Scientist: A phenylalanine in a target loop touches both the heavy and light chains of this antibody Fv. The target is a bacterial 1,4-alpha-glucan branching enzyme, possibly just one domain of it.

Target: MAEGKTTVDHDAIRKWVESRGGSPSRVKGTGGKSDAGLLRVDFGPAEEGLEKISWTEFFETFERNKLAFLYQDEDDSRFNKLIRRDGK

Starting design: VH: QVQLQQSGPRLVRPSQTLSLTCAISGDSVSNNYYFWSWIRQSPSRGLEWLGRTLVGSSPRNDYAVSVKSRITVNPDTSRNQFTLQLNSVTPEDTALYYCARSPGVNGPVGFAYWGQGTLVTVSS VL: QSALTQPASVSGSPGQSITISCTGTSSEMGPDSAVSWYQQHPDKAPKVLLYDVVRRASGVSSRFSGSKSGNTASLTISGLQAEDQADYHCSSDTDDFAIVFGGGTKLTVL

This is the structural model for those sequences.
């Protein structure tokens, strides 16, 4: 079983996601004054319950909530999750 | 329309291997968008995810820590099914066993399709 | 072993709203965790109600809604009906890419 890696590097996250055909998204119907909602990565085809957002919006919420990106760094793996930075 | 049909023995003796089969219609076990899981339910432990398989270009199996040393989940593409093998069973493995499908790669994962359930008793 | 924490039972009268909570550790239920909810009637397989915290499954009434704050997710059932009497389970994906279920909640409609 492959172990996950963690990063907070925005460029590394974007490259990992885009190289696998993904785009930044949020769960539809979430979001408030201060953030974009529940952040997701969508690897298409686009799901009805997700809304595409910009990387700018994604990373603004990512930094505001002090998140980290947990991912599997293996060929073709799309496993990822956002976790708390200080919960490592 | 996706359907999952389970089969396998209902009584297994302690120390033996529990083997169950989940036959798939309306989809392919090698569809690399989906995980194919085994889940069990007992009064003492509730619902318990046991493990899953993903077939495709990056195949993988994931197993719950509690059973990792005893479990195997195998896809069978020629018969369009997948199996559970749980070795060295004890009475604590007595449970209602389900197979289920979930999306594998986008995180948002509900088990929308379940087999009918197989009650397996481990007893001498 | 570990399970998400749900109340063992809740009750309500027809027409009322009730809420069932589901709480985990940070590794079980982080900010981005995909929480699902299942309804289970006696002798039946679980039926997914919600997935990804808020998304209703196909054919599920808008009386069922979900939310999540911190390490706690909630299922709310409004306009309670007799057929809502069932067991309710939550699940979450963990930081090690596993699935964990809650202990279950028995809902009684009085």
């Amino acid at each position: 079983m492959a172990e996950g890696k963690t990063t907070v590097d925005h460029d590394a996250i974007r490259k990992w996601v885009e190289s696998r055909g993904g785009s930044p998204s949020r769960v539809k119907g979430t979001g408030g004054k201060s953030d974009a909602g529940l952040l997701r990565v969508d690897f298409g085809p686009a799901e009805e319950g997700l809304e595409k957002i910009s990387w700018t919006e994604f990373f603004e919420t990512f930094e505001r909530n002090k998140l980290a990106f947990l991912y599997q760094d293996e060929d073709d793996s799309r496993f990822n999750k956002l976790i708390r930075r200080d919960g490592k | 329309q996706v359907q999952l049909q389970q089969s396998g023995p209902r009584l297994v003796r302690p120390s033996q291997t529990l083997s169950l089969t989940c036959a798939i219609s309306g989809d392919s076990v090698s569809n690399n968008y989906y995980f194919w899981s085994w889940i069990r339910q007992s009064p003492s432990r509730g619902l318990e995810w046991l493990g899953r398989t993903l077939v495709g270009s990056s195949p993988r199996n994931d197993y719950a820590v509690s059973v990792k040393s005893r479990i195997t989940v195998n896809p069978d593409t020629s018969r369009n099914q997948f199996t559970l093998q749980l070795n060295s069973v004890t009475p604590e493995d007595t449970a209602l066993y389900y197979c289920a499908r979930s999306p594998g790669v986008n995180g948002p994962v509900g088990f929308a399709y379940w087999g009918q359930g197989t009650l397996v008793t481990v007893s001498s | 072993q570990s399970a998400l924490t749900q109340p063992a039972s809740v009750s309500g009268s027809p027409g009322q709203s009730i809420t069932i909570s589901c709480t985990g550790t940070s590794s079980e239920m982080g900010p981005d965790s995909a929480v699902s909810w299942y309804q289970q009637h006696p002798d039946k397989a679980p039926k997914v109600l919600l997935y990804d915290v808020v998304r209703r499954a196909s054919g599920v009434s808008s009386r069922f809604s979900g939310s999540k704050s911190g390490n706690t997710a909630s299922l709310t059932i409004s306009g309670l009906q007799a057929e809502d009497q069932a067991d309710y389970h939550c699940s979450s994906d963990t930081d090690d890419f596993a699935i964990v279920f809650g202990g279950g909640t028995k809902l009684t409609v009085l």

Colleague: That is target F79, with each chain numbered sequentially rather than by an antibody scheme. All the structures and binding outcomes we discuss are computed, not measured. Each candidate is compared with the baseline, the best design so far.

Scientist: Light-chain S33, in CDR-L1, hydrogen-bonds to target K81. Does S33M raise binding?

Colleague: It doesn't; predicted binding is flat. Methionine loses that bond and only grazes target L38. New contacts from light-chain D95 may offset the losses in CDR-L1.

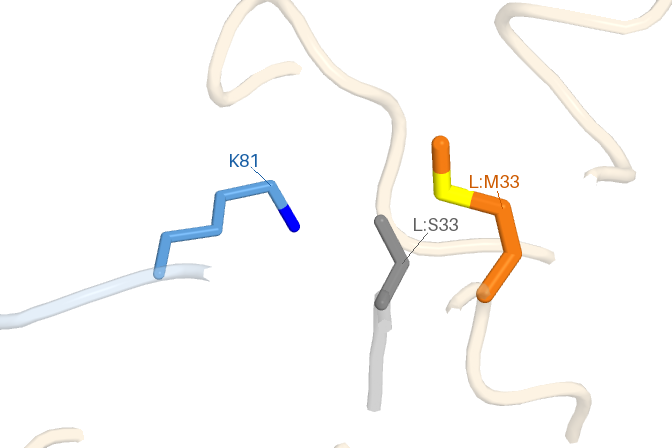
Light-chain S33M near target K81, with the old side chain gray, the new one orange and the target blue. The close-ups each come from a single predicted structure, whose polar contacts are dashed; the text counts only contacts that most of the models share.

Scientist: What consequence does S33Q have, replacing the same serine?

Colleague: None; predicted binding is unchanged. Glutamine merely brushes target L38 and K81, so the serine's hydrogen bond seems dispensable.

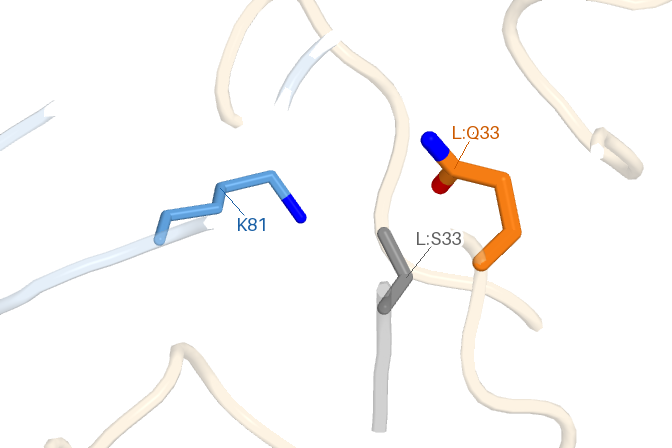
Light-chain S33Q near target K81.

Scientist: Light-chain V54, in CDR-L2, rests against target T30. Is the binder worse after V54A?

Colleague: Yes, it is predicted to bind worse. No reliable bound arrangement emerges, so lost packing against target T30 is only a possible explanation.

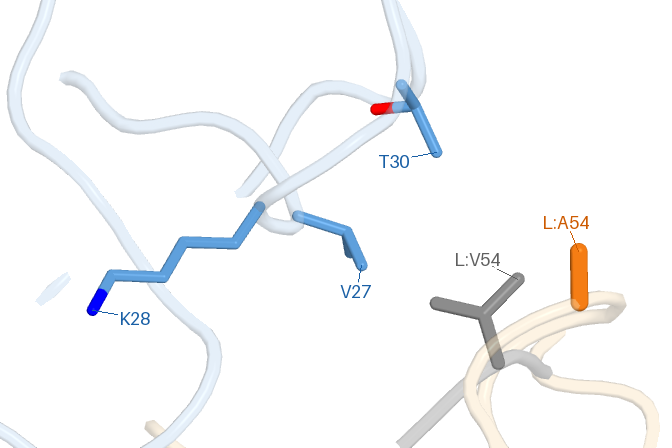
Light-chain V54A with target V27, K28 and T30.

Scientist: Light-chain S27, in CDR-L1, has no consistent target contact. Would S27Y bind any differently?

Colleague: Essentially no differently, by prediction. Tyrosine finds no steady partner either, although neighboring light-chain S26 gains a hydrogen bond to target R84.

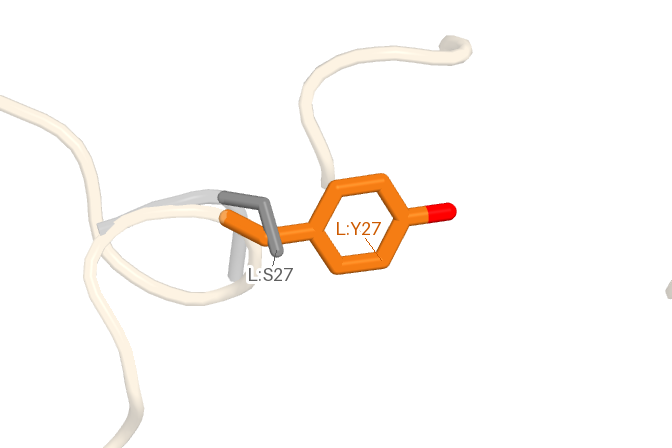
Light-chain S27Y, with no target residue close enough to draw.

Scientist: Light-chain D32, in CDR-L1, touches target L82 and holds target R40 through a salt bridge and a backbone hydrogen bond. What is expected of D32W?

Colleague: Binding is likely comparable to the baseline. Tryptophan keeps the backbone bond and spreads across target L38, L39, N65, L67 and L82. Covering this largely hydrophobic patch may repay the lost salt bridge.

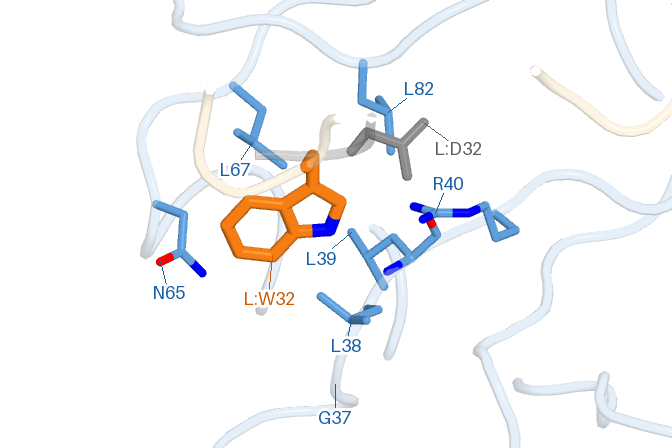
Light-chain D32W with target L38, L39, R40, N65, L67 and L82.

Scientist: Light-chain D95, in CDR-L3, skims target L70, K81 and I83. Does D95N raise binding?

Colleague: It doesn't; computed binding stays level. Asparagine settles against target K81, perhaps trading weak charge attraction for a little packing.

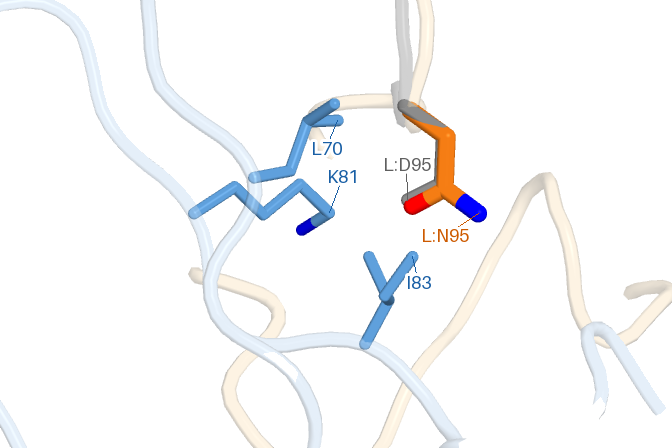
Light-chain D95N with target L70, K81 and I83.

Scientist: Heavy-chain N106, in CDR-H3, lies against target F43 and hydrogen-bonds to its backbone. What does N106R do to binding?

Colleague: No change is predicted. Arginine reaches target N80 and K81, but repulsion from target R40 and K81 may cancel the benefit. The starting design remains the baseline.

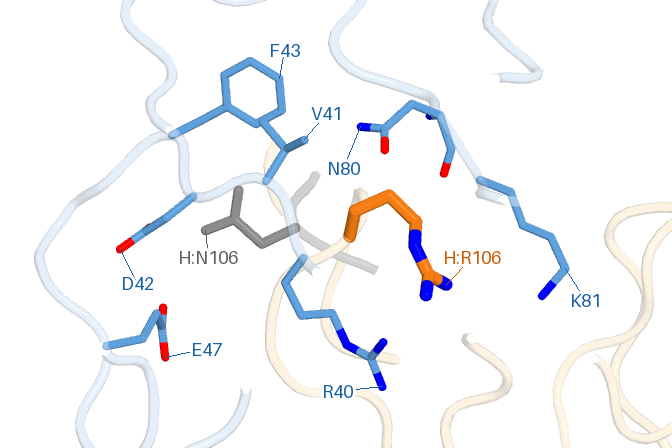
Heavy-chain N106R with target R40, F43, N80 and K81.

Scientist: Heavy-chain G104, also in CDR-H3, just brushes target F79. Is the binder worse after G104A?

Colleague: No, it is predicted to bind better, and this candidate becomes the baseline. Alanine still hardly reaches F79, but heavy-chain N106 gains contact with target D42, and light-chain S26 and D32 with target R84 and L67, respectively. Being less flexible than glycine, alanine may steady the loop.

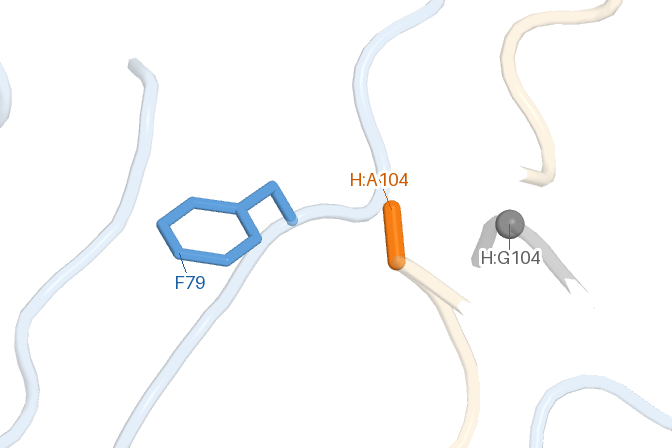
Heavy-chain G104A near target F79.

Scientist: Next door, heavy-chain V105 sits against target F43 and R78. Would V105P bind any differently?

Colleague: Yes, more weakly in the prediction. Proline keeps both contacts and adds target F79, yet heavy-chain N106 loses its contact with target D42 and its bond to the F43 backbone. Proline's constrained backbone may distort the loop.

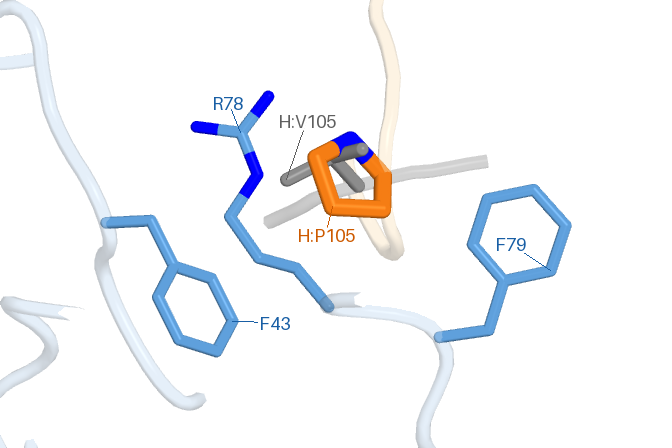
Heavy-chain V105P with target F43, R78 and F79.

Scientist: Light-chain R55, in CDR-L2, lies along target V27, G49 and L50 and forms a salt bridge with target E47. What is expected of R55S?

Colleague: Binding is likely comparable to the baseline. Serine keeps only faint contact with target V27 and G49. A backbone hydrogen bond gained between light-chain D93 and target K81 may help compensate.

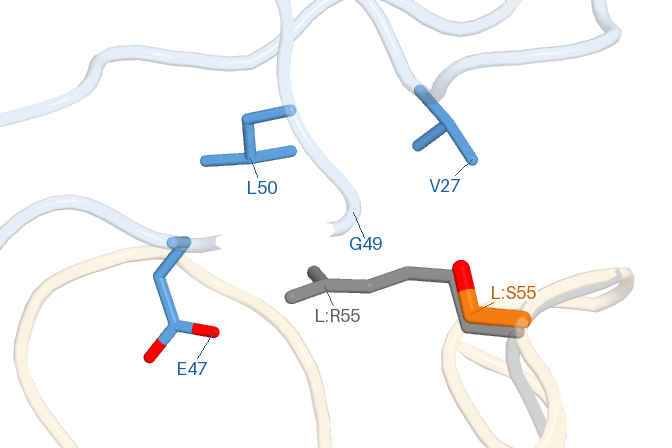
Light-chain R55S with target V27, E47, G49 and L50.

Scientist: Heavy-chain Y33, in CDR-H1, grazes target E47 and R78. Does Y33Q raise binding?

Colleague: It does in the prediction, and the substitution joins heavy-chain G104A in the baseline. Glutamine has no consistent target partner, so the contacts don't explain the gain.

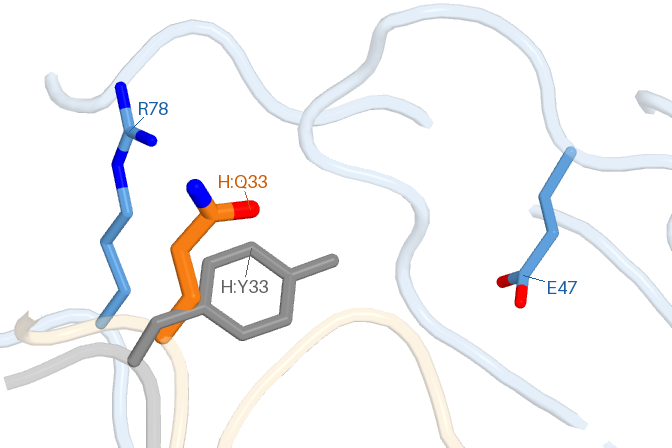
Heavy-chain Y33Q with target E47 and R78.

Scientist: Light-chain R55 now adds a hydrogen bond to the backbone of target E48 to its earlier contacts. What consequence does R55N have?

Colleague: Predicted binding becomes weaker. Asparagine loses that bond and the salt bridge, only skimming target V27, K28 and G49. Since serine is tolerated on the earlier baseline, lost charge alone is an incomplete explanation; the changed background may matter.

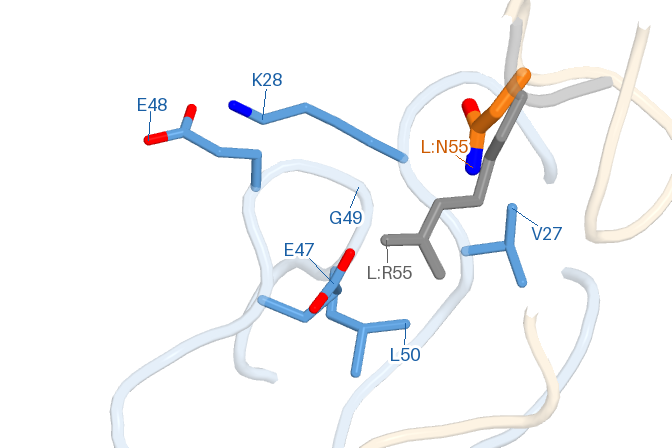
Light-chain R55N with target V27, K28, E47, E48, G49 and L50.

Scientist: Heavy-chain S58, in CDR-H2, currently touches target E74. Is the binder worse after S58L?

Colleague: No, it is predicted to bind about the same. Leucine keeps that contact and makes a backbone hydrogen bond to target Q72, but this polar patch probably offers a hydrophobic side chain little.

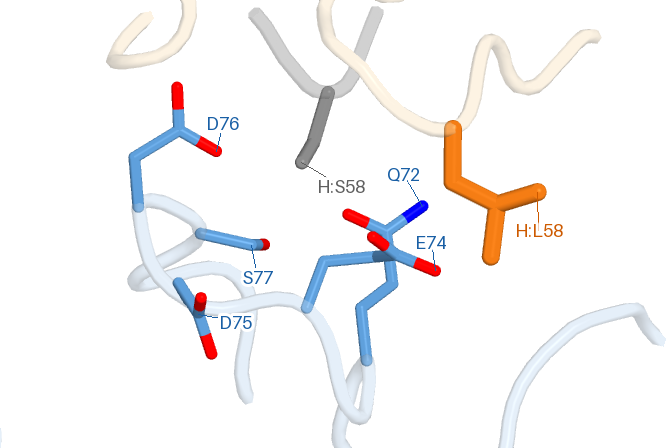
Heavy-chain S58L with target Q72, E74, D75, D76 and S77.

Scientist: In this baseline, heavy-chain N106 only grazes target V41. Would N106D bind any differently?

Colleague: Yes, more weakly, as modelled. Aspartate puts a negative charge near target D42 and E47, making repulsion the likely cause. Arginine here also meets like charges, but has added packing to offset them.

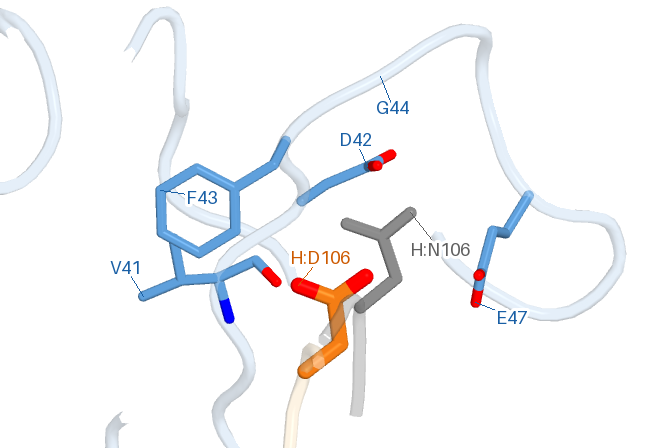
Heavy-chain N106D with target V41, D42, F43 and E47.

Scientist: Light-chain F97, in CDR-L3, nestles against target L70, F79 and K81. What is expected of F97L?

Colleague: Binding is likely improved, and the baseline takes this substitution too. Leucine keeps target L70 and K81, while light-chain D95 gains a hydrogen bond to the backbone of target R84. The smaller side chain may let the loop seat better.

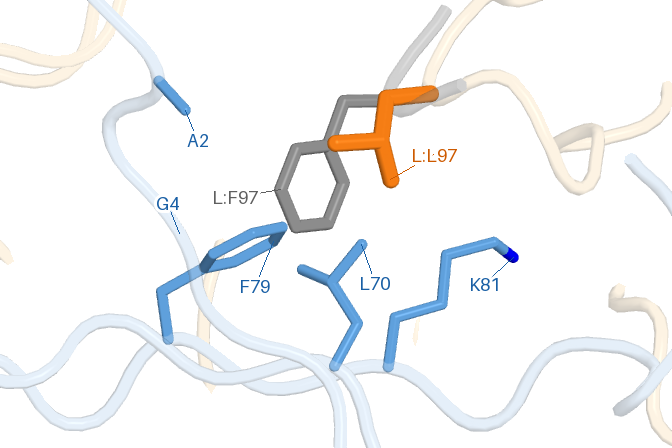
Light-chain F97L with target L70, F79 and K81.

Scientist: Light-chain S26, in CDR-L1, touches target R84 and bonds to it through its own backbone. Does S26N raise binding?

Colleague: It doesn't; predicted binding is flat. Both interactions persist, plausibly because a backbone bond depends little on the side chain.

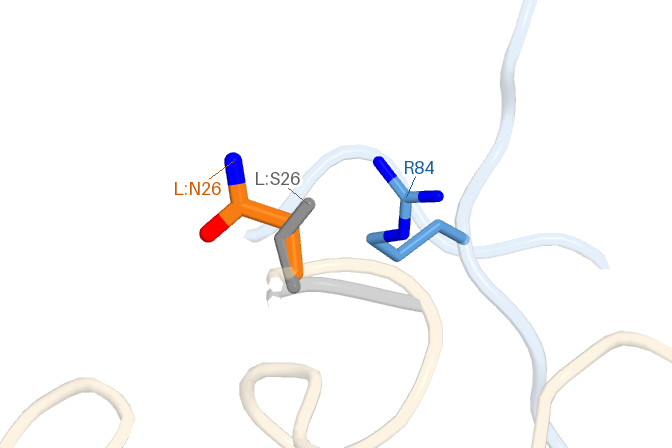
Light-chain S26N near target R84.

Scientist: Light-chain L97 rests on target L70 and K81. What consequence does L97I have?

Colleague: None for computed binding. Isoleucine keeps target L70 and trades K81 for F79, suggesting that either aliphatic shape fits.

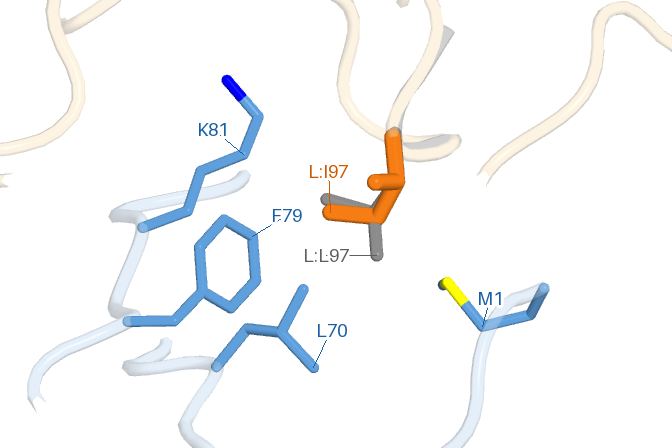
Light-chain L97I with target L70, F79 and K81.

Scientist: Which design is best overall?

Colleague: The one carrying heavy-chain G104A and Y33Q with light-chain F97L, which is predicted to bind far better than the start.

Final design: VH: QVQLQQSGPRLVRPSQTLSLTCAISGDSVSNNQYFWSWIRQSPSRGLEWLGRTLVGSSPRNDYAVSVKSRITVNPDTSRNQFTLQLNSVTPEDTALYYCARSPAVNGPVGFAYWGQGTLVTVSS VL: QSALTQPASVSGSPGQSITISCTGTSSEMGPDSAVSWYQQHPDKAPKVLLYDVVRRASGVSSRFSGSKSGNTASLTISGLQAEDQADYHCSSDTDDLAIVFGGGTKLTVL

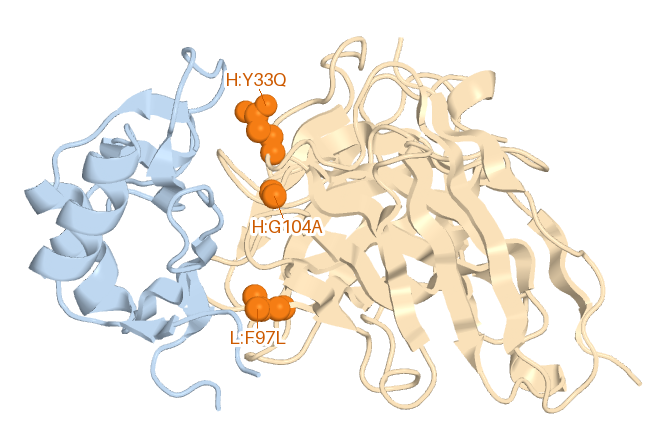
The final complex, with the target pale blue, the binder pale orange and side chains that differ from the start as orange spheres.

Scientist: So what does this target want from a binder?

Colleague: The predictions favor hydrophobic packing flanked by matched charges. Heavy-chain F35, L54 and R60 surround target F79, and light-chain V53 and V54 meet target L38 and T30. Light-chain aspartates pair with the target's basic residues: D32 and D52 with R40, D93 with K81, and D95 with R84. Light-chain R55 pairs with target E47. Several of these positions are untested, and not every charge looks essential, since light-chain D32W, D95N and R55S are each tolerated where tried.

The favored side chains are alanine at heavy-chain 104, glutamine over tyrosine at heavy-chain 33, and leucine or isoleucine at light-chain 97. The predictions argue against proline at heavy-chain 105, aspartate at heavy-chain 106 beside the target's acidic residues, alanine at light-chain 54 and asparagine at light-chain 55. Extra contacts alone don't reliably improve predicted binding; how a side chain lets its loop sit seems to matter too.